The target was a bacterial N-acetyltransferase domain-containing protein.

Target sequence: MIEFRDARRADIDAMVDVQNAIHRAGLRSSQSDAAFVEERYFDPEHSIACTVADRDGVVVGFQSLKRAWPGNPYGVDEGWGIIGTHIDPEVGRSGIGRSLFARTLAAAEAAGLRHIDATIGADNAPALAYYAAMGFAPYRDGVEAIPHRLDL

Starting minibinder: MARKLSEEEIEELQKELRRLVRILVLGKLTPEEEDEYLEAHEAVLRRLAAQGVIEEPGDAREVFNYNPPGFD

Backbone model:
Amino acid sequence: MIEFRDARRADIDAMVDVQNAIHRAGLRSSQSDAAFVEERYFDPEHSIACTVADRDGVVVGFQSLKRAWPGNPYGVDEGWGIIGTHIDPEVGRSGIGRSLFARTLAAAEAAGLRHIDATIGADNAPALAYYAAMGFAPYRDGVEAIPHRLDL
Amino acid sequence: MARKLSEEEIEELQKELRRLVRILVLGKLTPEEEDEYLEAHEAVLRRLAAQGVIEEPGDAREVFNYNPPGFD
Repeated sequence: MIEFRDARRADIDAMVDVQNAIHRAGLRSSQSDAAFVEERYFDPEHSIACTVADRDGVVVGFQSLKRAWPGNPYGVDEGWGIIGTHIDPEVGRSGIGRSLFARTLAAAEAAGLRHIDATIGADNAPALAYYAAMGFAPYRDGVEAIPHRLDL
Repeated sequence: MARKLSEEEIEELQKELRRLVRILVLGKLTPEEEDEYLEAHEAVLRRLAAQGVIEEPGDAREVFNYNPPGFD
């Protein structure tokens, strides 16, 4: 059984493990660590939501939503949402991405967001397909990563 | 085969896609309703792909239920 719930600081090591599983699969360019996860996903100033997929006490994926700030490292316009999806590639098809997005979309609407950026690696076919299926579309050019957006 | 759509027609398809996604993601659907909406969702994706807006989808039901890896 998979439970979808807010990420907690106790989840940090498991979230690192998910990101490193993605790295081992060649779909993330860098390894992760606890300091990175804490800084990126447990930032109370900019985080709108961060949902984990908890399968029988094991975090197998998470999805973050942030509000973009001036000078953010993603190059996203201030006030837009910034979404990131991280699912252990060894977990089979189970609807995790859809269920994560249900909570993220609800949070985005409650926050009054008009746009959500998803900047996707150009060679990341699973992510390109996922975000297209969720209604994201390219909105500006990119080389290694292509910015996509969802209009709300 | 498929004719080139105007910008306005593409925008209407994108609005329909967003509507279908909301229903599929946030709605409480019977299995029959879900099948109908998944079919409509796939049709819209294929039309947008034919216009070059998105990549050609595989099985839309498979993609919607797939576990994508992601970037931050």

All structures and changes in binding described here were predicted by computation, and none was measured.

The first variant, E34D/F64W/G70I/F71N, left predicted binding essentially unchanged. Binder Asp34 kept the salt bridge to target Arg98, and Trp64 still lay against target Arg98 and Met134. Ile70 exchanged a backbone hydrogen bond to target Thr85 for packing, while Asn71 gave up contact with target Ile120 and Gly121. The starting design remained the baseline.

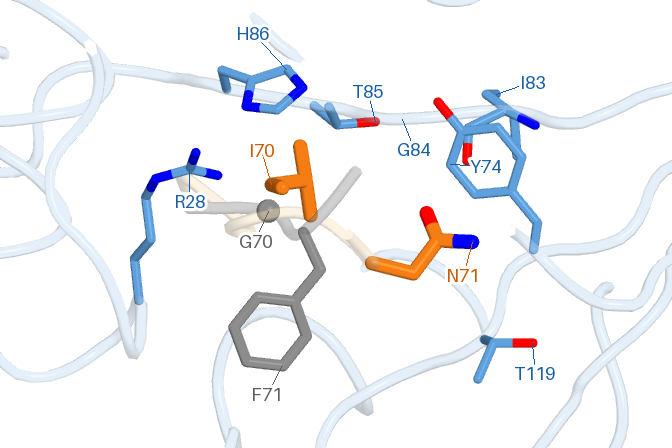
F71N and G70I near target Thr85 and His86, with old side chains gray, new ones orange and target residues blue. Each close-up shows one of several predicted models, with close polar atoms joined by dashes; the description keeps to bonds found in a majority of the models.

L26F/N67V/P68A was predicted to be harmless but was not adopted. The larger Phe26 additionally reached target Ala106, whereas Val67 lost the hydrogen bonds to target Val91, Gly92 and Ser94. Ala68 still touched target Tyr130. Gains and losses may have balanced.

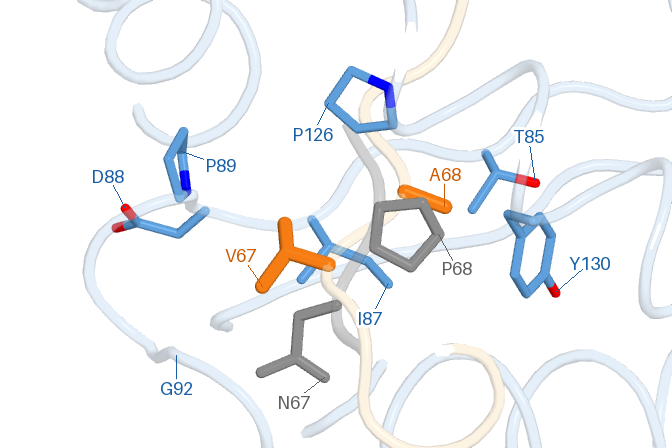
N67V and P68A near target Ile87, Pro89 and Tyr130.

With L17H/Y66D, predicted affinity increased, and this variant became the baseline. His17 kept leucine's contact with target Gly135 and added a hydrogen bond to the backbone of target Ala133, which a leucine side chain cannot make. Asp66 left target Pro126 but placed a negative charge beside target Arg93. Either change could have supplied the gain.

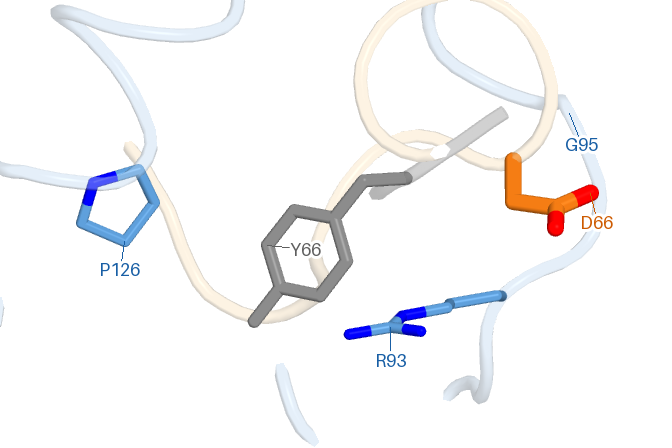
Y66D near target Arg93, Gly95 and Pro126.

Predicted binding was unchanged by F71Y/D72N, and the baseline stood. Packing against target Ala127, a salt bridge to target Arg28 and a hydrogen bond to target His86 gave way to bonds with the target backbone at Thr85 and Ile83. The binder's tail apparently had several comparable arrangements.

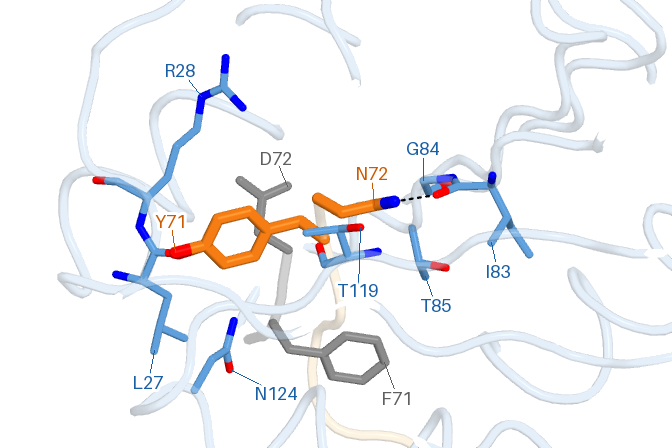
F71Y and D72N near target Arg28, Ile83 and Thr85, with the old binder superposed on the new pose.

V25I/L26F/N67V reduced predicted binding. Ile25 and Phe26 extended their packing to target Arg98 and Ala106, respectively, but Val67 could not reproduce asparagine's hydrogen bond to the backbone of target Gly97. The added bulk may not have compensated for that loss.

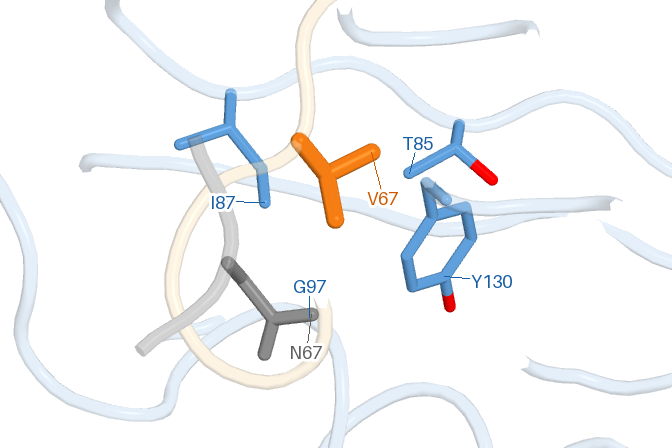
N67V near target Ile87 and Gly97, with the old binder superposed on the new pose.

Predicted affinity decreased sharply with E34W/E62Q/P68V/D72K, and the binder could not be placed reliably. The changes removed acidic partners of target Arg98, Arg93 and Arg28, along with the proline resting on target Pro126. Lost charge complementarity was a plausible cause.

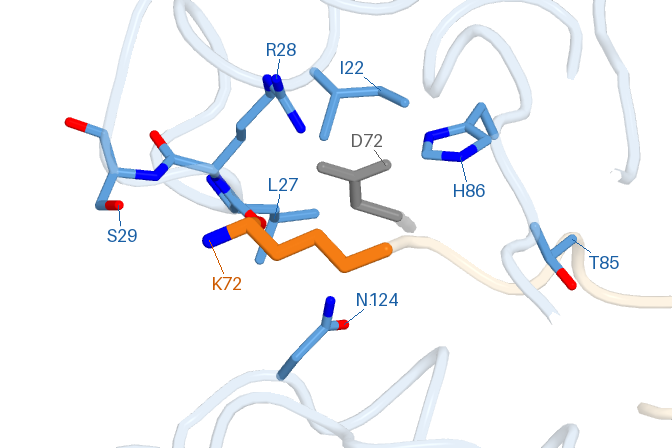
D72K near target Arg28 and His86.

L24Q/L45E/D66P/F71Y was predicted to be very harmful and yielded no dependable complex. Binder Leu45 had rested on target Ala133, a nonpolar site probably ill suited to glutamate, and Pro66 removed the charge beside target Arg93 while constraining the backbone. The individual effects could not be separated.

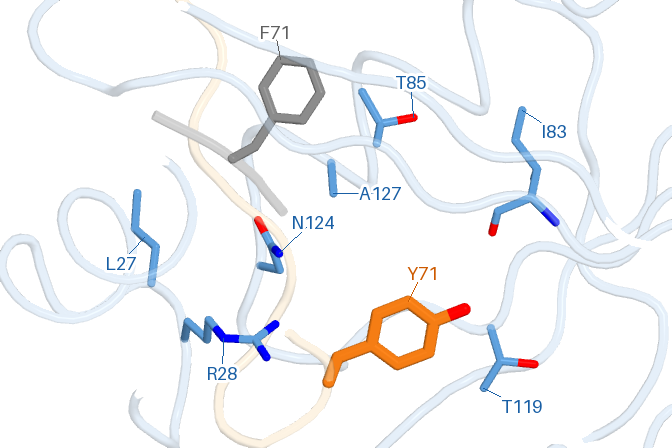
F71Y near target Thr85 and Ala127, with the variant superposed on the earlier pose.

L26F/L45A/N67G greatly reduced predicted binding. Ala45 no longer reached target Ala133, and Gly67 lost the hydrogen bond to target Gly97, while Phe26 kept leucine's partners. The binder also shifted, separating its His17 from target Gly135 and its Arg18 from target Leu150.

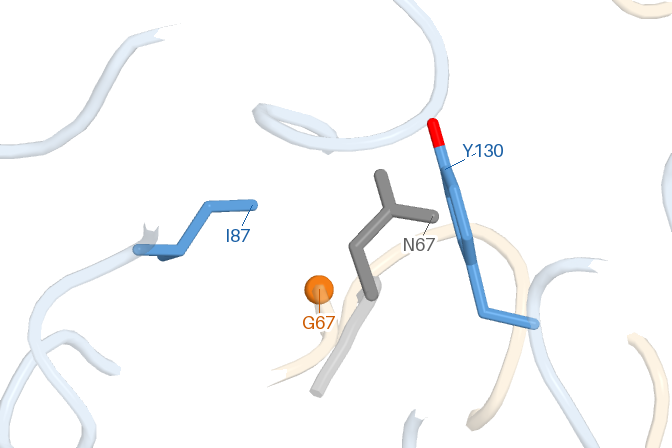
N67G near target Ile87 and Tyr130, with the old binder superposed on the new pose.

Predicted binding improved with L38F/H41Y/P68A, which was carried forward. Phe38 grazed target Arg98, Tyr41 preserved histidine's hydrogen bond to the backbone of target Ala133, and Ala68 met target Tyr130 in place of Pro126. Some packing on target Ala132 and Ala133 disappeared, including that of binder Leu45, so the contacts did not readily explain the gain.

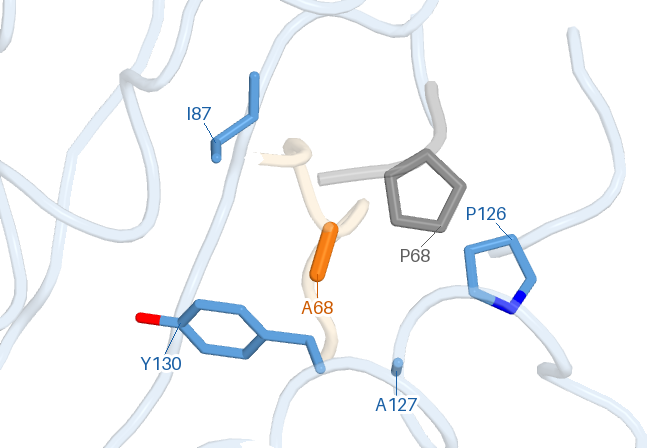
P68A near target Pro126 and Tyr130, with the old binder superposed on the new pose.

Y41H/N65H/F71Y caused a large decrease in predicted affinity. His41 still bonded to target Ala133. His65 kept the backbone pairing with target Gly95 but lost asparagine's hydrogen bond to target Arg98, and Tyr71 lost phenylalanine's hold on target Thr85, Thr119 and Ile120. Because Tyr71 had been tolerated once, the other changes seemed likelier causes.

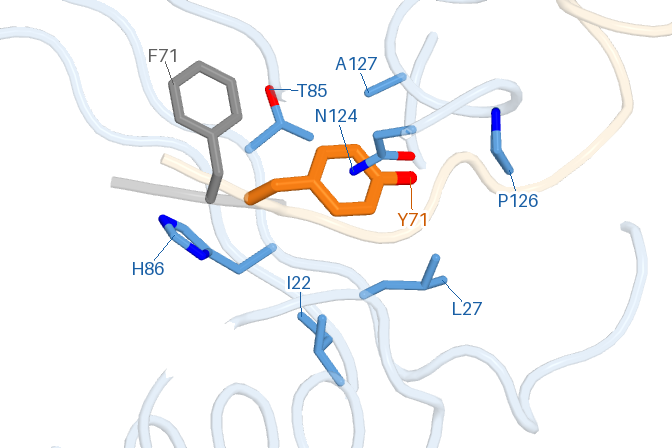
F71Y near target Leu27, Thr85 and His86.

For F64I/F71D, predicted binding was strongly reduced. Ile64 touched target Met134 but no longer Arg98, which both phenylalanine and tryptophan had reached, suggesting that a flat ring suited the arginine side chain. Asp71 retained only glancing contacts around target Thr85 and Thr119 and may also have contributed.

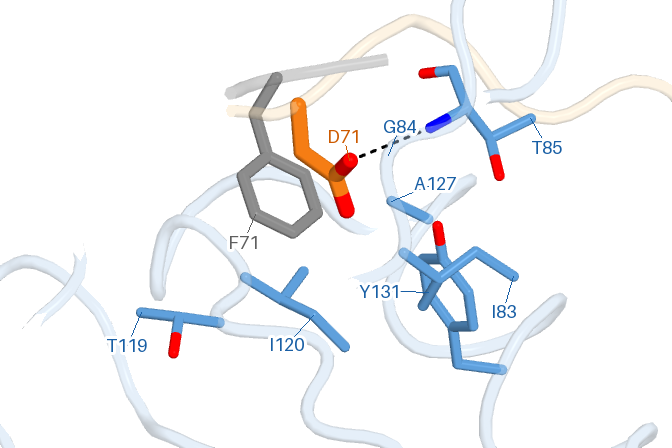
F71D near target Thr85, Thr119 and Ile120.

Q14V/H17R/L26Y/G70E was predicted to be severely harmful, leaving no trustworthy binding mode to inspect. Binder Gln14 had made no stable contact, but His17 and Gly70 had bonded to the target backbone at Ala133 and Thr85, and Leu26 had covered target Ala102 and Leu105. Larger, more polar side chains may have fitted these sites poorly.

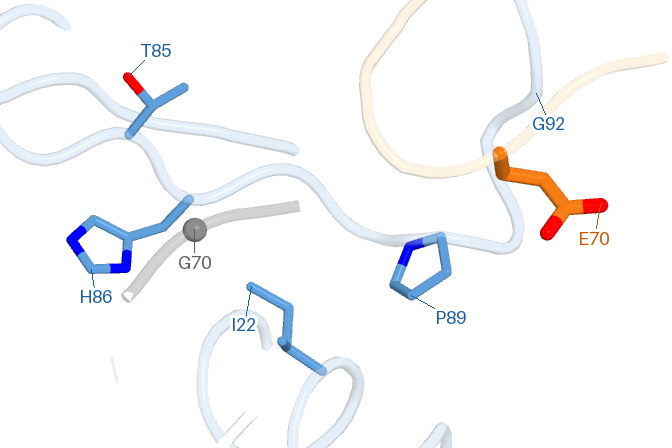
G70E near target Thr85 and His86, with the variant superposed on the earlier pose.

Predicted affinity decreased with R18Y/E62R/D66Y. Tyr18 still packed against target Leu150 but lost arginine's hydrogen bond to the backbone of target Asp151, and binder His17 lost its bond to target Ala133. Arg62 brought a positive charge near target Arg93 just as Tyr66 removed a salt bridge to it, probably an unfavorable combination.

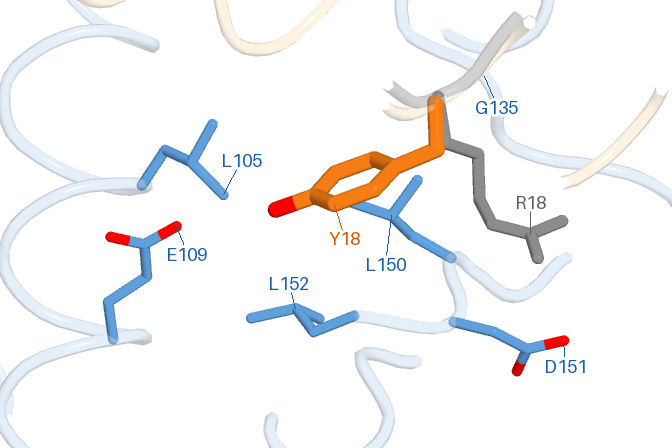
R18Y near target Leu150, Asp151 and Leu152.

L26N/F38A markedly reduced predicted binding, and the binder's position became uncertain. Polar asparagine was presumably a poor substitute for leucine on the hydrophobic surface of target Ala102 and Leu105. Phe38 had only brushed target Arg98, although it might also have supported the binder's fold.

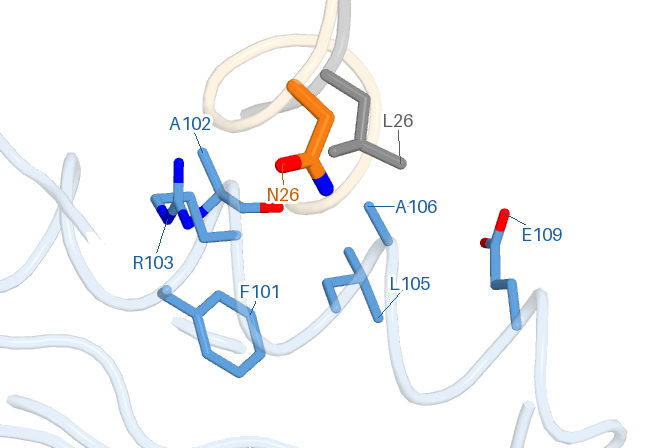
L26N near target Ala102 and Leu105, with the variant superposed on the earlier pose.

N65E/P69K was predicted to be harmful. Glu65 kept the backbone bond to target Gly95 and turned the hydrogen bond with target Arg98 into a salt bridge, while Lys69 touched target Leu27 and Pro126 as proline had. These contacts did not account for the decline.

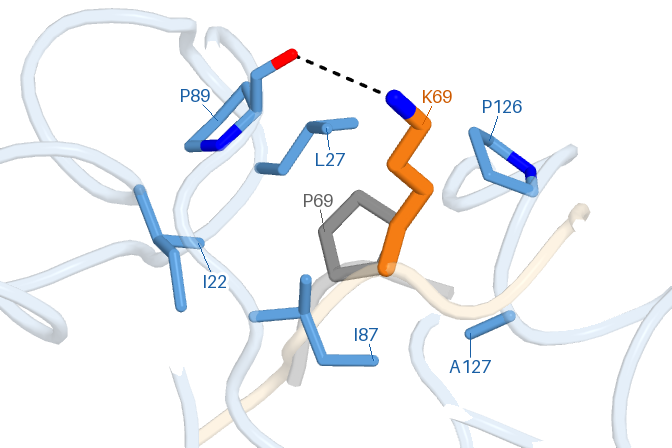
P69K near target Leu27 and Pro126.

E56V/P69S/F71Y/D72N increased predicted affinity and became the baseline. Glu56 had made no lasting contact, whereas Val56 settled on target Ala132, joined by binder Ile54. The tail engaged less: Ser69 and Asn72 had no stable partners, the salt bridge to target Arg28 was gone, and Tyr71 moved to target Leu27. The new hydrophobic patch was a plausible source of the gain, though E56V was not tested alone.

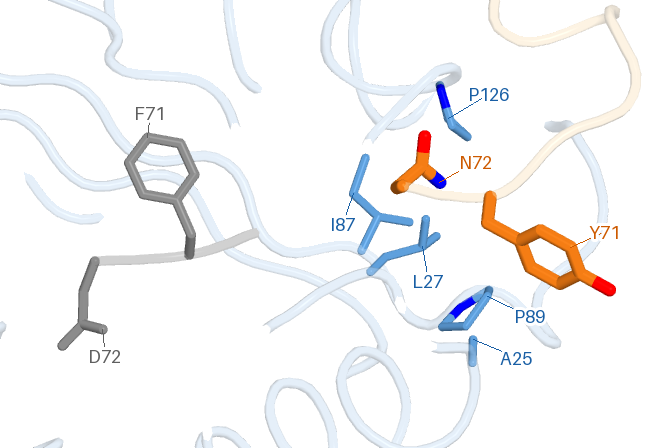
F71Y and D72N near target Leu27 and Pro126, with the old binder superposed on the new pose.

Predicted binding was reduced by A49Y/N67V. Tyr49, like alanine before it, did not engage the target. Val67 replaced a backbone hydrogen bond to target Arg93 with packing on target Thr85, Ile87, Gly97 and Tyr130. The cost could have come from that exchange or from tyrosine's bulk within the binder.

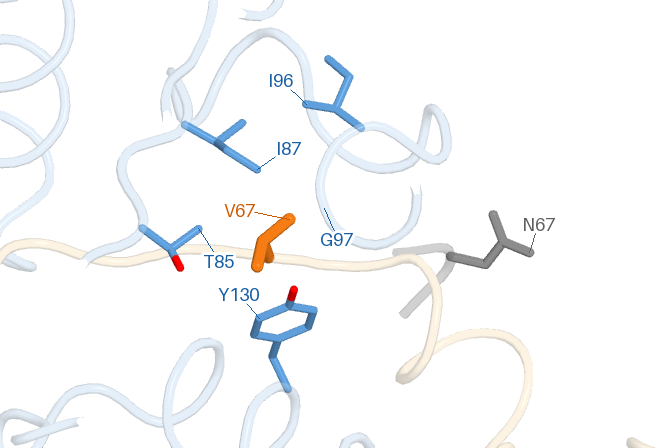
N67V near target Ile87, Gly97 and Tyr130, with the old binder superposed on the new pose.

With H17W/R22K/D66Y/S69W, predicted affinity decreased steeply. Lys22 preserved the salt bridge to target Glu109, but Trp17 lost the hydrogen bond to target Ala133, and Tyr66 lost aspartate's bonds to the target backbone at Ile96 and Gly97. Extensive new packing of Trp69 on target Leu27, Pro89 and Pro126 apparently could not offset these losses.

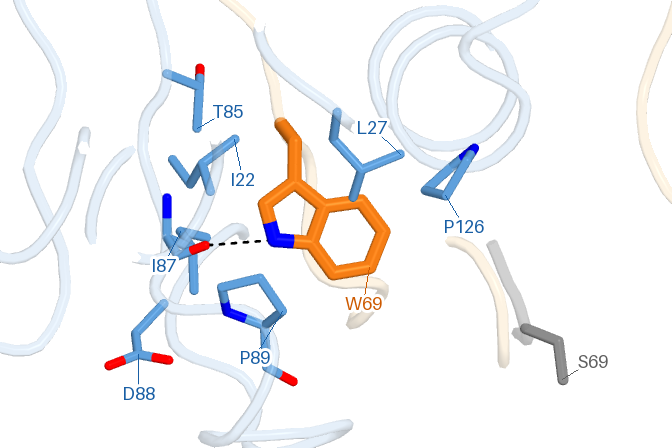
S69W near target Leu27, Pro89 and Pro126, with the old binder superposed on the new pose.

V25I/N67V left predicted binding unchanged and was not kept. Ile25 added target Met134 to valine's contacts with target Phe101, Ala102 and Leu105, while Val67 traded the bond to target Arg93 for packing on Tyr130. This tolerance hinted that A49Y had been the costly part of A49Y/N67V, unless Ile25 masked a loss here.

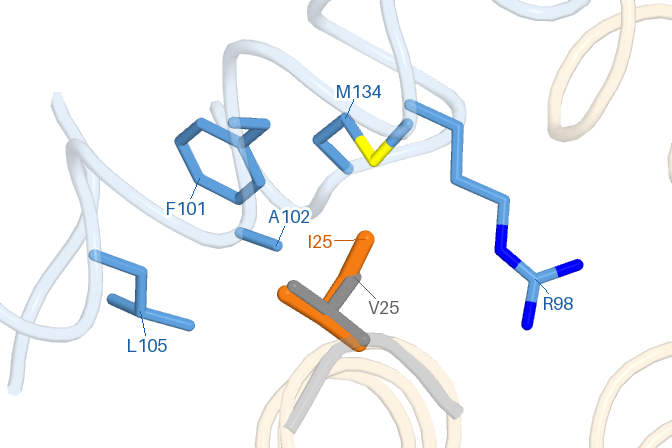
V25I near target Phe101, Leu105 and Met134.

The best design carried L17H/L38F/H41Y/E56V/Y66D/P68A/P69S/F71Y/D72N. Its predicted binding was greatly improved over the start, and its interface was modelled with confidence.

Final sequence: MARKLSEEEIEELQKEHRRLVRILVLGKLTPEEEDEYFEAYEAVLRRLAAQGVIEVPGDAREVFNDNASGYN

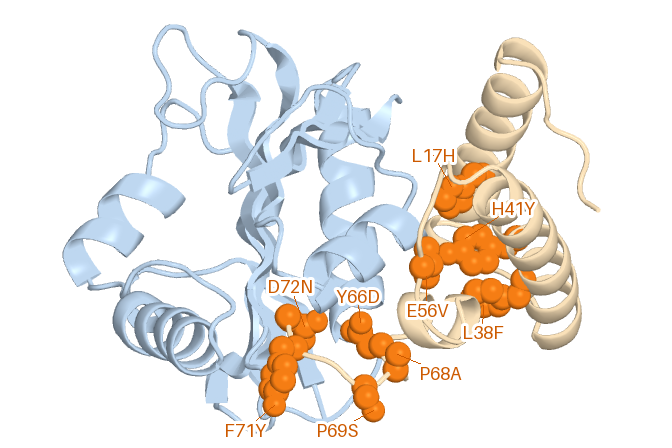
The final complex, with the target pale blue, the binder pale orange and side chains differing from the start as orange spheres.

Overall, the predictions favored hydrophobic coverage of the target's helices: aliphatic side chains at binder positions 25 and 26 against target Phe101, Ala102 and Leu105, at 21 against Met134, at 54 and 56 against Ala132, and at 63 against Ala129. An aromatic ring at binder position 64 spanned target Arg98 and Met134. Around this core, they favored side chains that bonded to the target backbone, with binder His17 and Tyr41 addressing Ala133, Arg18 addressing Asp151, and Asp66 addressing Ile96 and Gly97. Binder Asn65 engaged target Gly95 and Arg98, while a basic residue at binder position 22 and an acidic one at 34 complemented target Glu109 and Arg98.

Although changes were only tested in combination, the predictions argued against larger replacements for binder His17, polar residues at 26, positive charge near target Arg93, and replacing binder Leu45, Asn65 or Asp66. The tail from position 68 onward accepted varied side chains, and extra contacts there were no reliable route to higher predicted affinity.